A phenylalanine set in a loop between acidic neighbours marked the binding site on this target, a DUF7661 domain-containing protein from Oxalobacteraceae. The binder was an antibody Fv, with its heavy and light chains each numbered sequentially. All structures and binding outcomes here came from computation, and none was measured.

Target sequence: MPAIKFNVFGRLVQVVHTAEGWRSYYPGADGKRRPASFIIPDFIEEDELVQYLGDLFHESASPGNPEVLRLD

Starting design: VH: EVQLQQSGGELAKPGASVKMSCKSSGYDFTEEIIHWAKQAAGAGLEWIGYIILPIDRIAYNAAFKGKATLAADKSSSTAYMAAAALTSEDSAVYYCARSLTSPLDYWGQGTTLTVSS VL: DVLMTQAPLTLPVSLGDQASISCRSSQALRSSNGNTLLEWYLQKPGQSPALLIYKVSRRYSGVPDRFSGSGSGTDFTLKISRVEAEDLGVYYCFQHSWNTATFGGGTKLEIK

Predicted structure:
Amino acid sequence: MPAIKFNVFGRLVQVVHTAEGWRSYYPGADGKRRPASFIIPDFIEEDELVQYLGDLFHESASPGNPEVLRLD
Amino acid sequence: EVQLQQSGGELAKPGASVKMSCKSSGYDFTEEIIHWAKQAAGAGLEWIGYIILPIDRIAYNAAFKGKATLAADKSSSTAYMAAAALTSEDSAVYYCARSLTSPLDYWGQGTTLTVSS
Amino acid sequence: DVLMTQAPLTLPVSLGDQASISCRSSQALRSSNGNTLLEWYLQKPGQSPALLIYKVSRRYSGVPDRFSGSGSGTDFTLKISRVEAEDLGVYYCFQHSWNTATFGGGTKLEIK
Repeated sequence: MPAIKFNVFGRLVQVVHTAEGWRSYYPGADGKRRPASFIIPDFIEEDELVQYLGDLFHESASPGNPEVLRLD
Repeated sequence: EVQLQQSGGELAKPGASVKMSCKSSGYDFTEEIIHWAKQAAGAGLEWIGYIILPIDRIAYNAAFKGKATLAADKSSSTAYMAAAALTSEDSAVYYCARSLTSPLDYWGQGTTLTVSS
Repeated sequence: DVLMTQAPLTLPVSLGDQASISCRSSQALRSSNGNTLLEWYLQKPGQSPALLIYKVSRRYSGVPDRFSGSGSGTDFTLKISRVEAEDLGVYYCFQHSWNTATFGGGTKLEIK
């Protein structure tokens, strides 16, 4: 299951599609990813992830990092 | 234990407004999705709308836009549904239910609204 | 908007019969991550609805295995292999997504 990668207002996030729903991770400097604490509801489609992450983390927006970008 | 406790029954006159509540306990309310449904006497369930608490997104069934207003107070773990310009057709039992991932696995006991004719 | 249509409206049975309830959507339900968000609820007389089946075919905790769900696309079915008295009530299918959620009209399971 390949991860879908995002730049969320400057922070890297990986999201994995699983049978139990979405799973979210932060990549670590050591090359290991760590589970993120936020939940993405199952009804969010892959093409809605950018908007959902944008809504979830909107307070992290800055002039240098104004948006959520899908990287892959 | 997860619980959704709804406010008590309401009796209202035509043209009035009502606000009913749904208090969540036993889980982190701020991670929940709260749905509302209407069931008139002898009728089926109608979906009113939801609020996605993590992102404060509200969506409505088109039939309830302008009739129902959803809100939440995260500090008290309480969701609200208000209805305005009441008529006898608004008489029903109103349910709240929560979804954390997919299913509506916990439901409130219902609030009965009676609008006098 | 997605319309959900159930059949039959009323299903009279004898105890021990197999029962089958149909739910049809006005458009194909999307498969989110391989999971179609289609559920079945039972509302027993005087009670709030209770979850039976989610993601088309998965039984919720504590639901007897005589309940099974199936289907895809626009056509979904709930089956009860041997009806018991505690199964009586109204069955609703339900779909939900980012922008929409819809209950079916309900099927009342009752004793002949």

That phenylalanine, target Phe43, began in contact with heavy Ile33, Tyr50 and Ile52 and with light Leu37 and Trp98. Beside it, target Asp42 formed a salt bridge with light Lys55. The site also took in strand residues His17 and Trp22 and a helical surface bearing Tyr52, Asp55 and Leu56.

The first mutant, light Ser97 to Gly in CDR-L3, was predicted to be neutral. Both residues only grazed target Phe43, so the serine side chain probably contributed little. Elsewhere, light Ser32 moved its hydrogen bond from the target Asp42 backbone to Glu45, and light Arg58 gained a salt bridge with target Glu20. The starting design remained the running best.

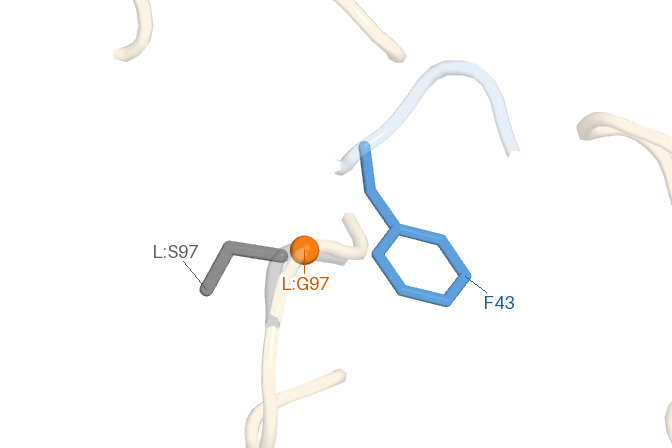
Light Ser97 to Gly near target Phe43, with the old side chain gray, the new one orange and target residues blue. In every panel, a dashed line is a polar contact in that particular model; the text goes by what most predictions agree on, which may be fewer bonds.

Light Arg30 to Tyr, in CDR-L1, was disfavored by the calculation. The arginine had rested against target Glu45, and the mutant could not be placed reliably. Losing a positive charge beside an acidic loop was a plausible cause.

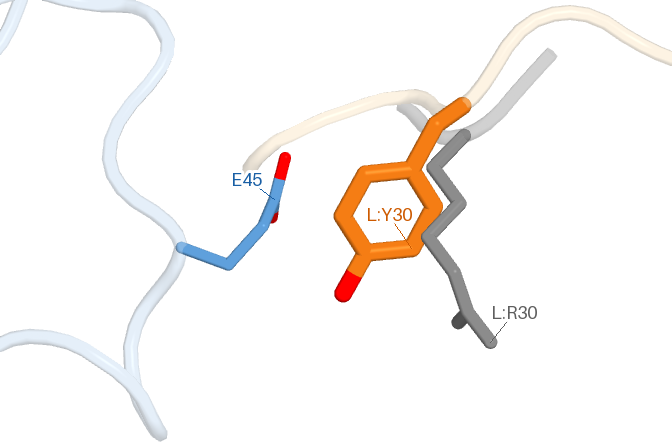
Light Arg30 to Tyr, with target Glu45.

Heavy Ile55 to Val, in CDR-H2, ranked worse. Isoleucine had packed against target Tyr52, Asp55 and Leu56, whereas the mutant's pose was uncertain. Valine is also hydrophobic but one carbon shorter, which suggested that reach mattered here.

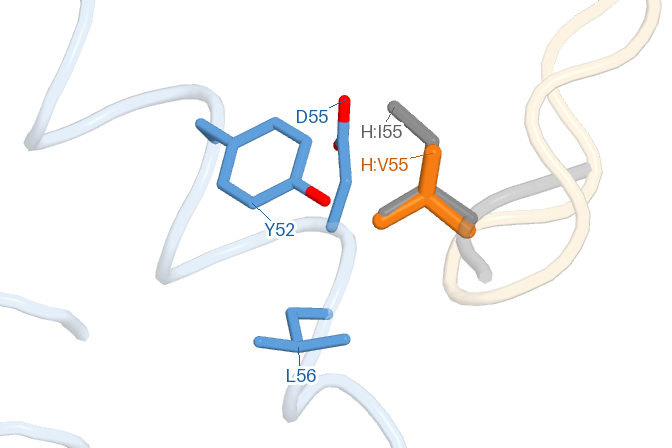
Heavy Ile55 to Val, with target Tyr52, Asp55 and Leu56.

For heavy Pro54 to Phe combined with light Leu37 to Asp, the predicted effect was strongly negative, and no dependable pose emerged. The proline had only brushed target Tyr52 and Leu56, while the leucine had lain against Asp42 and Phe43. An aspartate there could repel Asp42 and cover Phe43 poorly, but replacing the proline might also have reshaped CDR-H2.

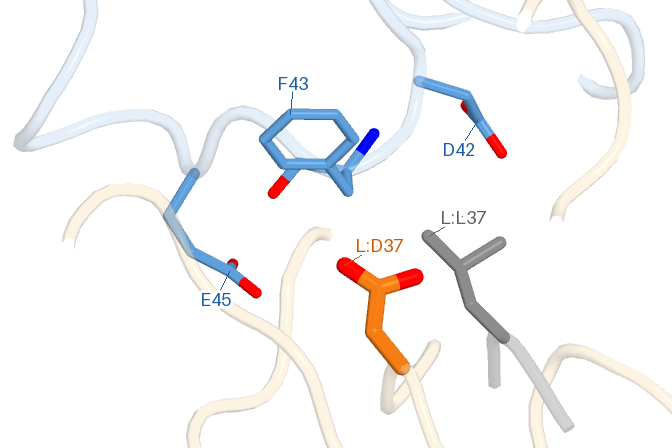
Light Leu37 to Asp, with target Asp42, Phe43 and Glu45.

Heavy Ile52 to Val, in CDR-H2, was inferior by the score. The isoleucine had pressed on target Phe43. The mutant gave no trustworthy pose, though a shorter side chain might have left a gap beside the ring.

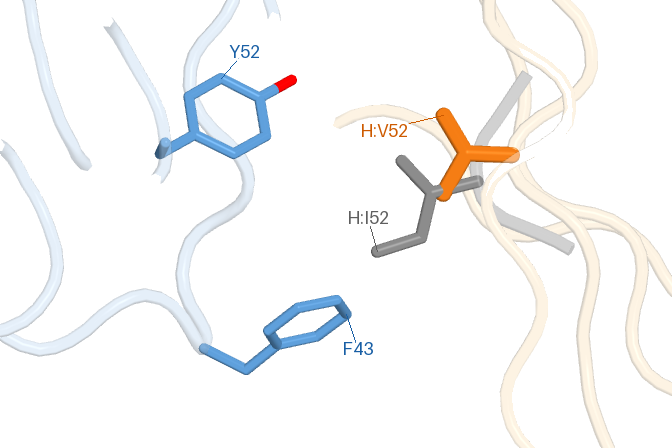
Heavy Ile52 to Val, laid onto the earlier pose, with target Phe43 and Tyr52.

Heavy Ile52 to Asp was predicted to be deleterious too, again without a settled pose. Burying a carboxylate against an aromatic ring costs it its water and offers no partner charge. Together, the valine and aspartate results suggested that this position needed both hydrophobicity and sufficient size.

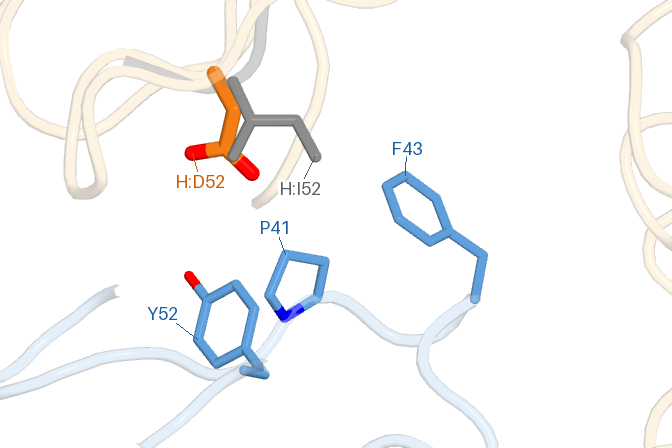
Heavy Ile52 to Asp, laid onto the earlier pose, with target Pro41, Phe43 and Tyr52.

Heavy Pro54 to Lys with heavy Ile55 to Gln ranked far worse, leaving the binding mode unresolved. Flexible polar residues replaced nonpolar ones that had faced target Tyr52 and Leu56. Poorer packing on the helix was a reasonable inference, but the blame could not be divided.

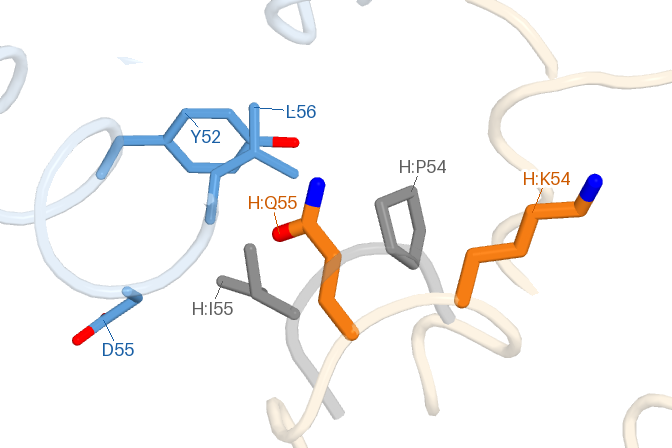
Heavy Pro54 to Lys and Ile55 to Gln, laid onto the earlier pose, with target Tyr52, Asp55 and Leu56.

Light Trp98 to Arg, in CDR-L3, was favored by the calculation and became the running best. Tryptophan had lain across target Phe43, Ile44, Glu48, Gln51 and Tyr52, yet arginine made no persistent contact. Light Ser32 and Arg58 changed partners just as they had in the neutral first mutant, so the contacts did not explain the gain. General attraction to this acidic surface may have helped.

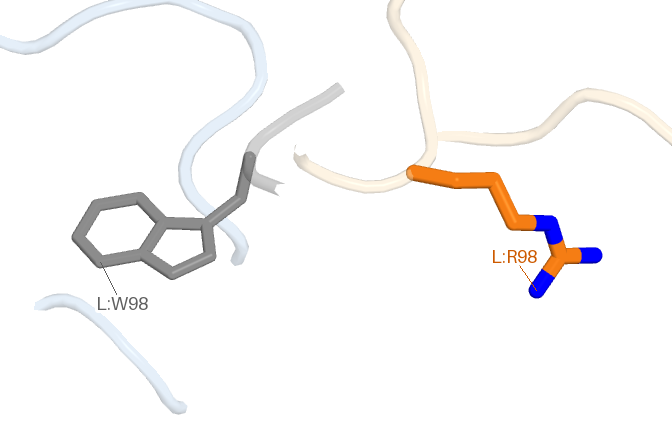
Light Trp98 to Arg, with the old binder laid onto the new pose and no target residue close enough to draw.

Heavy Arg57 to Ser with light Ser31 to Asp was strongly disfavored, and its pose was unreliable. In the running best, the CDR-H2 arginine formed a salt bridge with target Asp55, and the CDR-L1 serine skimmed Glu45. Both mutations made the binder more negative near target carboxylates, so either could have hurt.

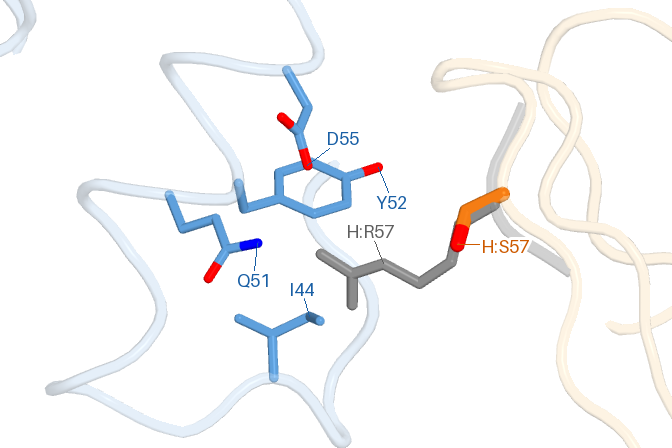
Heavy Arg57 to Ser, laid onto the earlier pose, with target Ile44, Gln51, Tyr52 and Asp55.

The predicted effect of heavy Leu100 to Asn, in CDR-H3, was negative. Leucine had packed against target Ile39 and Pro41, while asparagine kept only a faint contact with Ile39. A polar amide was probably a poor match for these nonpolar side chains.

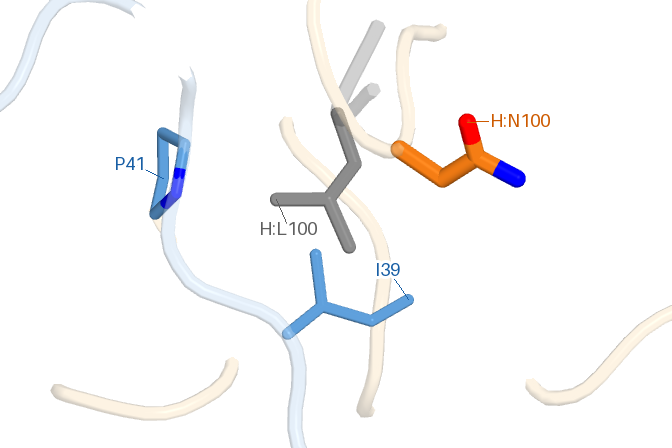
Heavy Leu100 to Asn, with target Ile39 and Pro41.

Heavy Ile55 to Glu with light Arg58 to Ser was far inferior by the score and yielded no credible pose. The first mutation put an acid where isoleucine had met target Tyr52, Asp55 and Leu56. The second removed a CDR-L2 arginine that hydrogen-bonded to the target Ala19 backbone and paired with Glu20. Lost packing and less favorable charge may both have contributed.

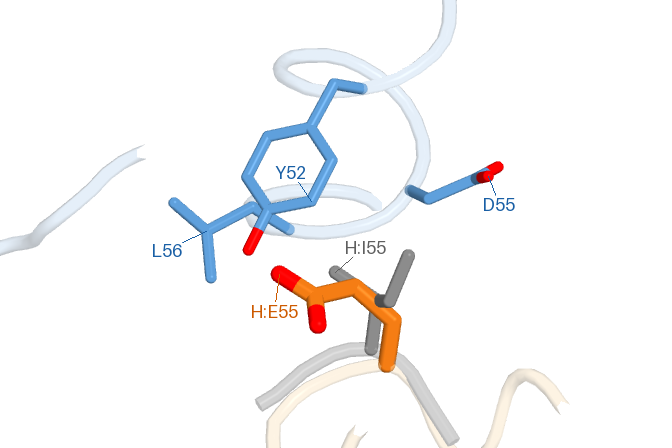
Heavy Ile55 to Glu, laid onto the earlier pose, with target Tyr52, Asp55 and Leu56.

Heavy Ile33 to Gln with light Arg58 to Ile ranked worse. In CDR-H1, glutamine preserved the packing on target Pro41 and Phe43, but the new light-chain isoleucine lost the links to Ala19 and Glu20. Heavy Thr101 and Ser102 gained hydrogen bonds to target Asp42 as CDR-H3 loosened its hold on Ile39 and Pro41. The missing arginine was a likely cost, although it was never tested alone.

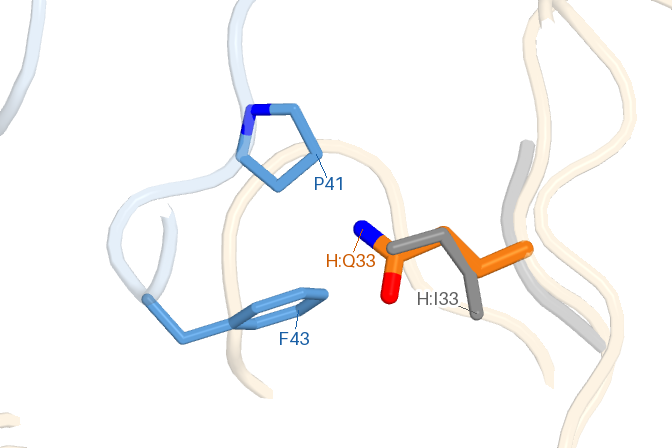
Heavy Ile33 to Gln, with target Pro41 and Phe43.

Heavy Tyr50 to Lys, in CDR-H2, was predicted to be highly deleterious. The tyrosine had packed against target Phe43, and the mutant had no well-defined pose. Even on an acidic target, a positive charge apparently could not substitute for an aromatic contact.

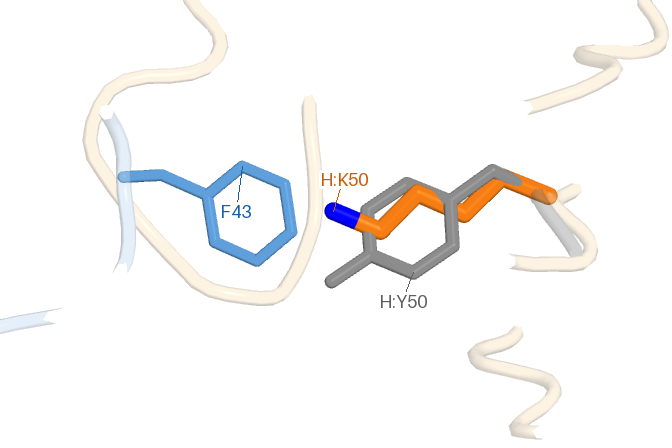
Heavy Tyr50 to Lys, with target Phe43.

Heavy Pro54 to Arg with heavy Ile55 to Gly ranked far worse. The arginine reached target Leu56, but glycine merely skimmed Asp55, Leu56 and His58, and the packing on Tyr52 disappeared. Heavy Arg57 switched from target Asp55 to Glu48, and CDR-H3 contacts shifted toward Asp42. Lost hydrophobic bulk and a floppier CDR-H2 were both possible causes.

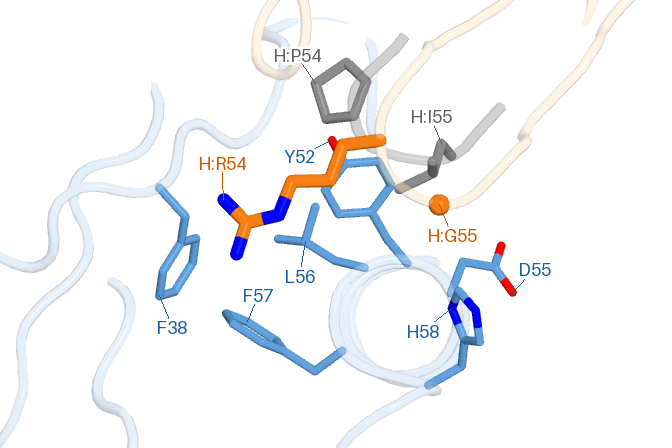
Heavy Pro54 to Arg and Ile55 to Gly, with target residues including Tyr52, Asp55, Leu56 and His58.

Light Ser31 to Leu was predicted to be beneficial and was carried forward alongside light Arg98. Where serine had hardly reached target Glu45, leucine packed against both Glu45 and Phe43. CDR-H3 again traded contacts with target Ile39 and Pro41 for hydrogen bonds to Asp42. Since that shift also occurred in disfavored mutants, extra cover for Phe43 was the likelier explanation.

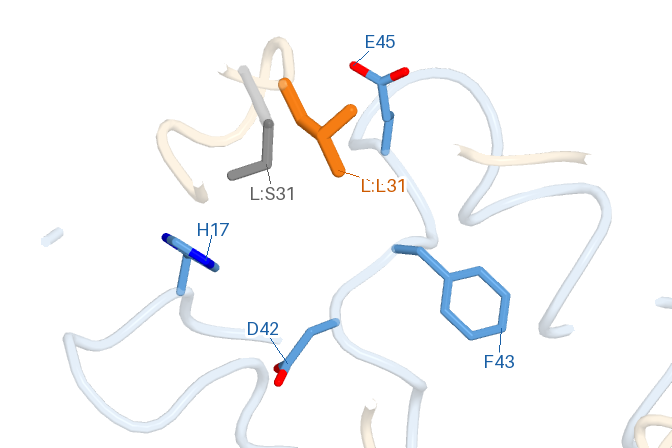
Light Ser31 to Leu, with target His17, Asp42, Phe43 and Glu45.

Light Asn33 to Gln, in CDR-L1, was superior by the score and joined the running best. Glutamine kept the packing on target His17 and Trp22 but lost the hydrogen bonds to His17 and to the Asp42 and Ile44 backbone. Light Asn35 also lost its bond to the target Asp42 backbone. These contacts offered no explanation for the improvement.

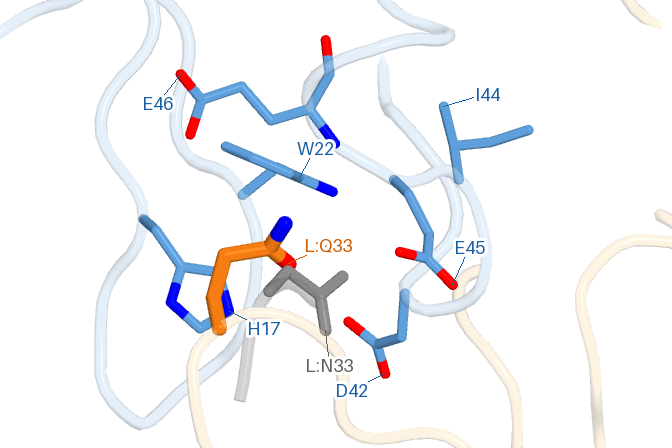
Light Asn33 to Gln, with target residues including His17, Trp22, Asp42 and Ile44.

Light His96 to Val with light Ser97 to Asn had a positive predicted effect, and both CDR-L3 mutations were kept. Valine packed on target Phe43, which histidine had only brushed, while position 97 stayed marginal. Light Gln33 gained hydrogen bonds to the target Asp42 and Ile44 backbone, and heavy Arg57 paired with Glu48. Heavy Ser102 let go of target Asp42, and light Asn35 lost a hydrogen bond to His17. Closer packing around Phe43 may have helped, but neither mutation was isolated.

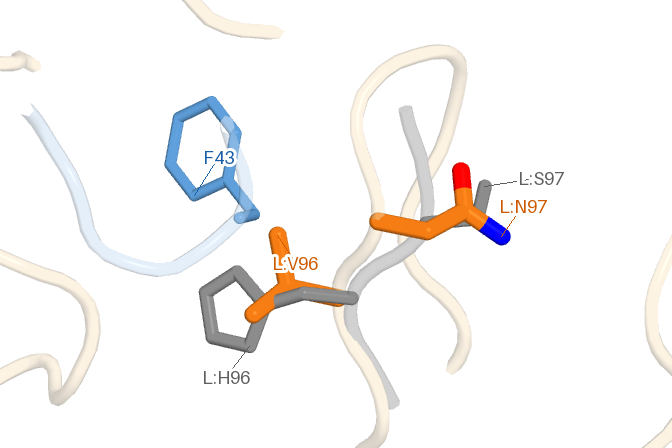
Light His96 to Val and Ser97 to Asn, with target Phe43.

Light Leu31 to Val was disfavored by the calculation and was not kept. Valine made no lasting contact where leucine had met target Phe43 and Glu45. Light Gln33 also lost its backbone partners and its packing on target Glu45, although heavy Ser102 regained Asp42. Like serine, valine seemed too short to reach the ring.

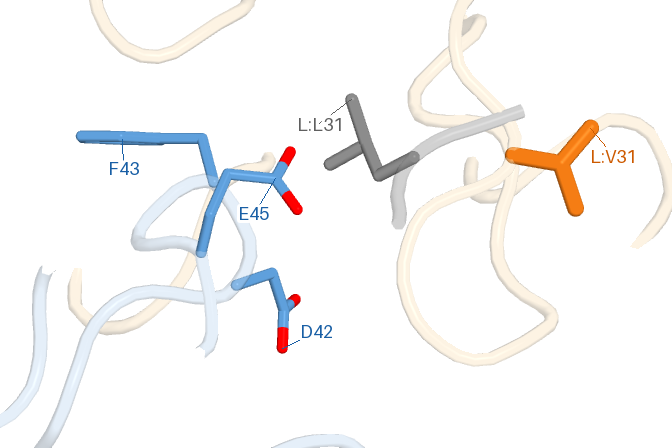
Light Leu31 to Val, with target Asp42, Phe43 and Glu45.

The best design overall carried light Ser31 to Leu, Asn33 to Gln, His96 to Val, Ser97 to Asn and Trp98 to Arg, with the heavy chain unchanged. It ranked far better than the start in predicted binding, and its modelled interface was confident. In this complex, light Arg98 formed salt bridges with target Glu45, Asp47 and Glu48.

Final design: VH: EVQLQQSGGELAKPGASVKMSCKSSGYDFTEEIIHWAKQAAGAGLEWIGYIILPIDRIAYNAAFKGKATLAADKSSSTAYMAAAALTSEDSAVYYCARSLTSPLDYWGQGTTLTVSS VL: DVLMTQAPLTLPVSLGDQASISCRSSQALRLSQGNTLLEWYLQKPGQSPALLIYKVSRRYSGVPDRFSGSGSGTDFTLKISRVEAEDLGVYYCFQVNRNTATFGGGTKLEIK

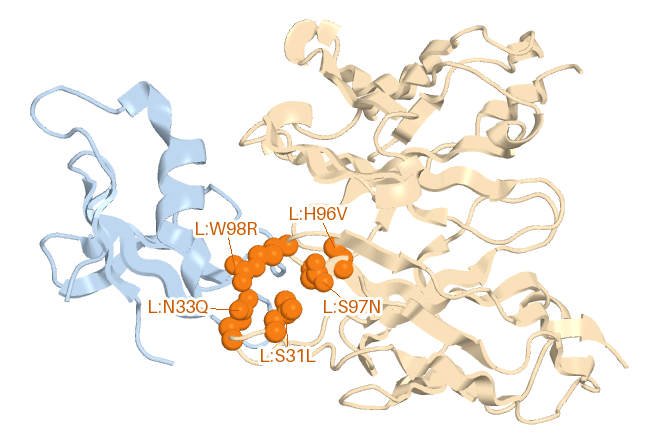
The final complex, with the target pale blue, the binder pale orange and side chains that differ from the start as orange spheres.

The predictions favored enclosing target Phe43 in aromatic and aliphatic side chains: heavy Ile33, Tyr50 and Ile52, with light Leu31, Leu37 and Val96. They also favored hydrophobic residues long enough to reach the flanking patches, heavy Ile55 for target Tyr52 and Leu56, and heavy Leu100 for Ile39. Around this core, the preferred design met target acids with bases, pairing light Lys55 with Asp42, light Arg58 with Glu20, and heavy Arg57 and light Arg98 with the acidic stretch from Glu45 to Glu48. Polar light Ser32, Gln33 and Asn35 hydrogen-bonded to the target loop, with Gln33 also resting on His17 and Trp22. The calculations argued against shortening the hydrophobic contacts, putting a charge in place of heavy Tyr50 or Ile52, adding acids at the interface or removing its arginines. Heavy Pro54 was changed only in combinations, but all were strongly disfavored, so keeping it was the cautious reading.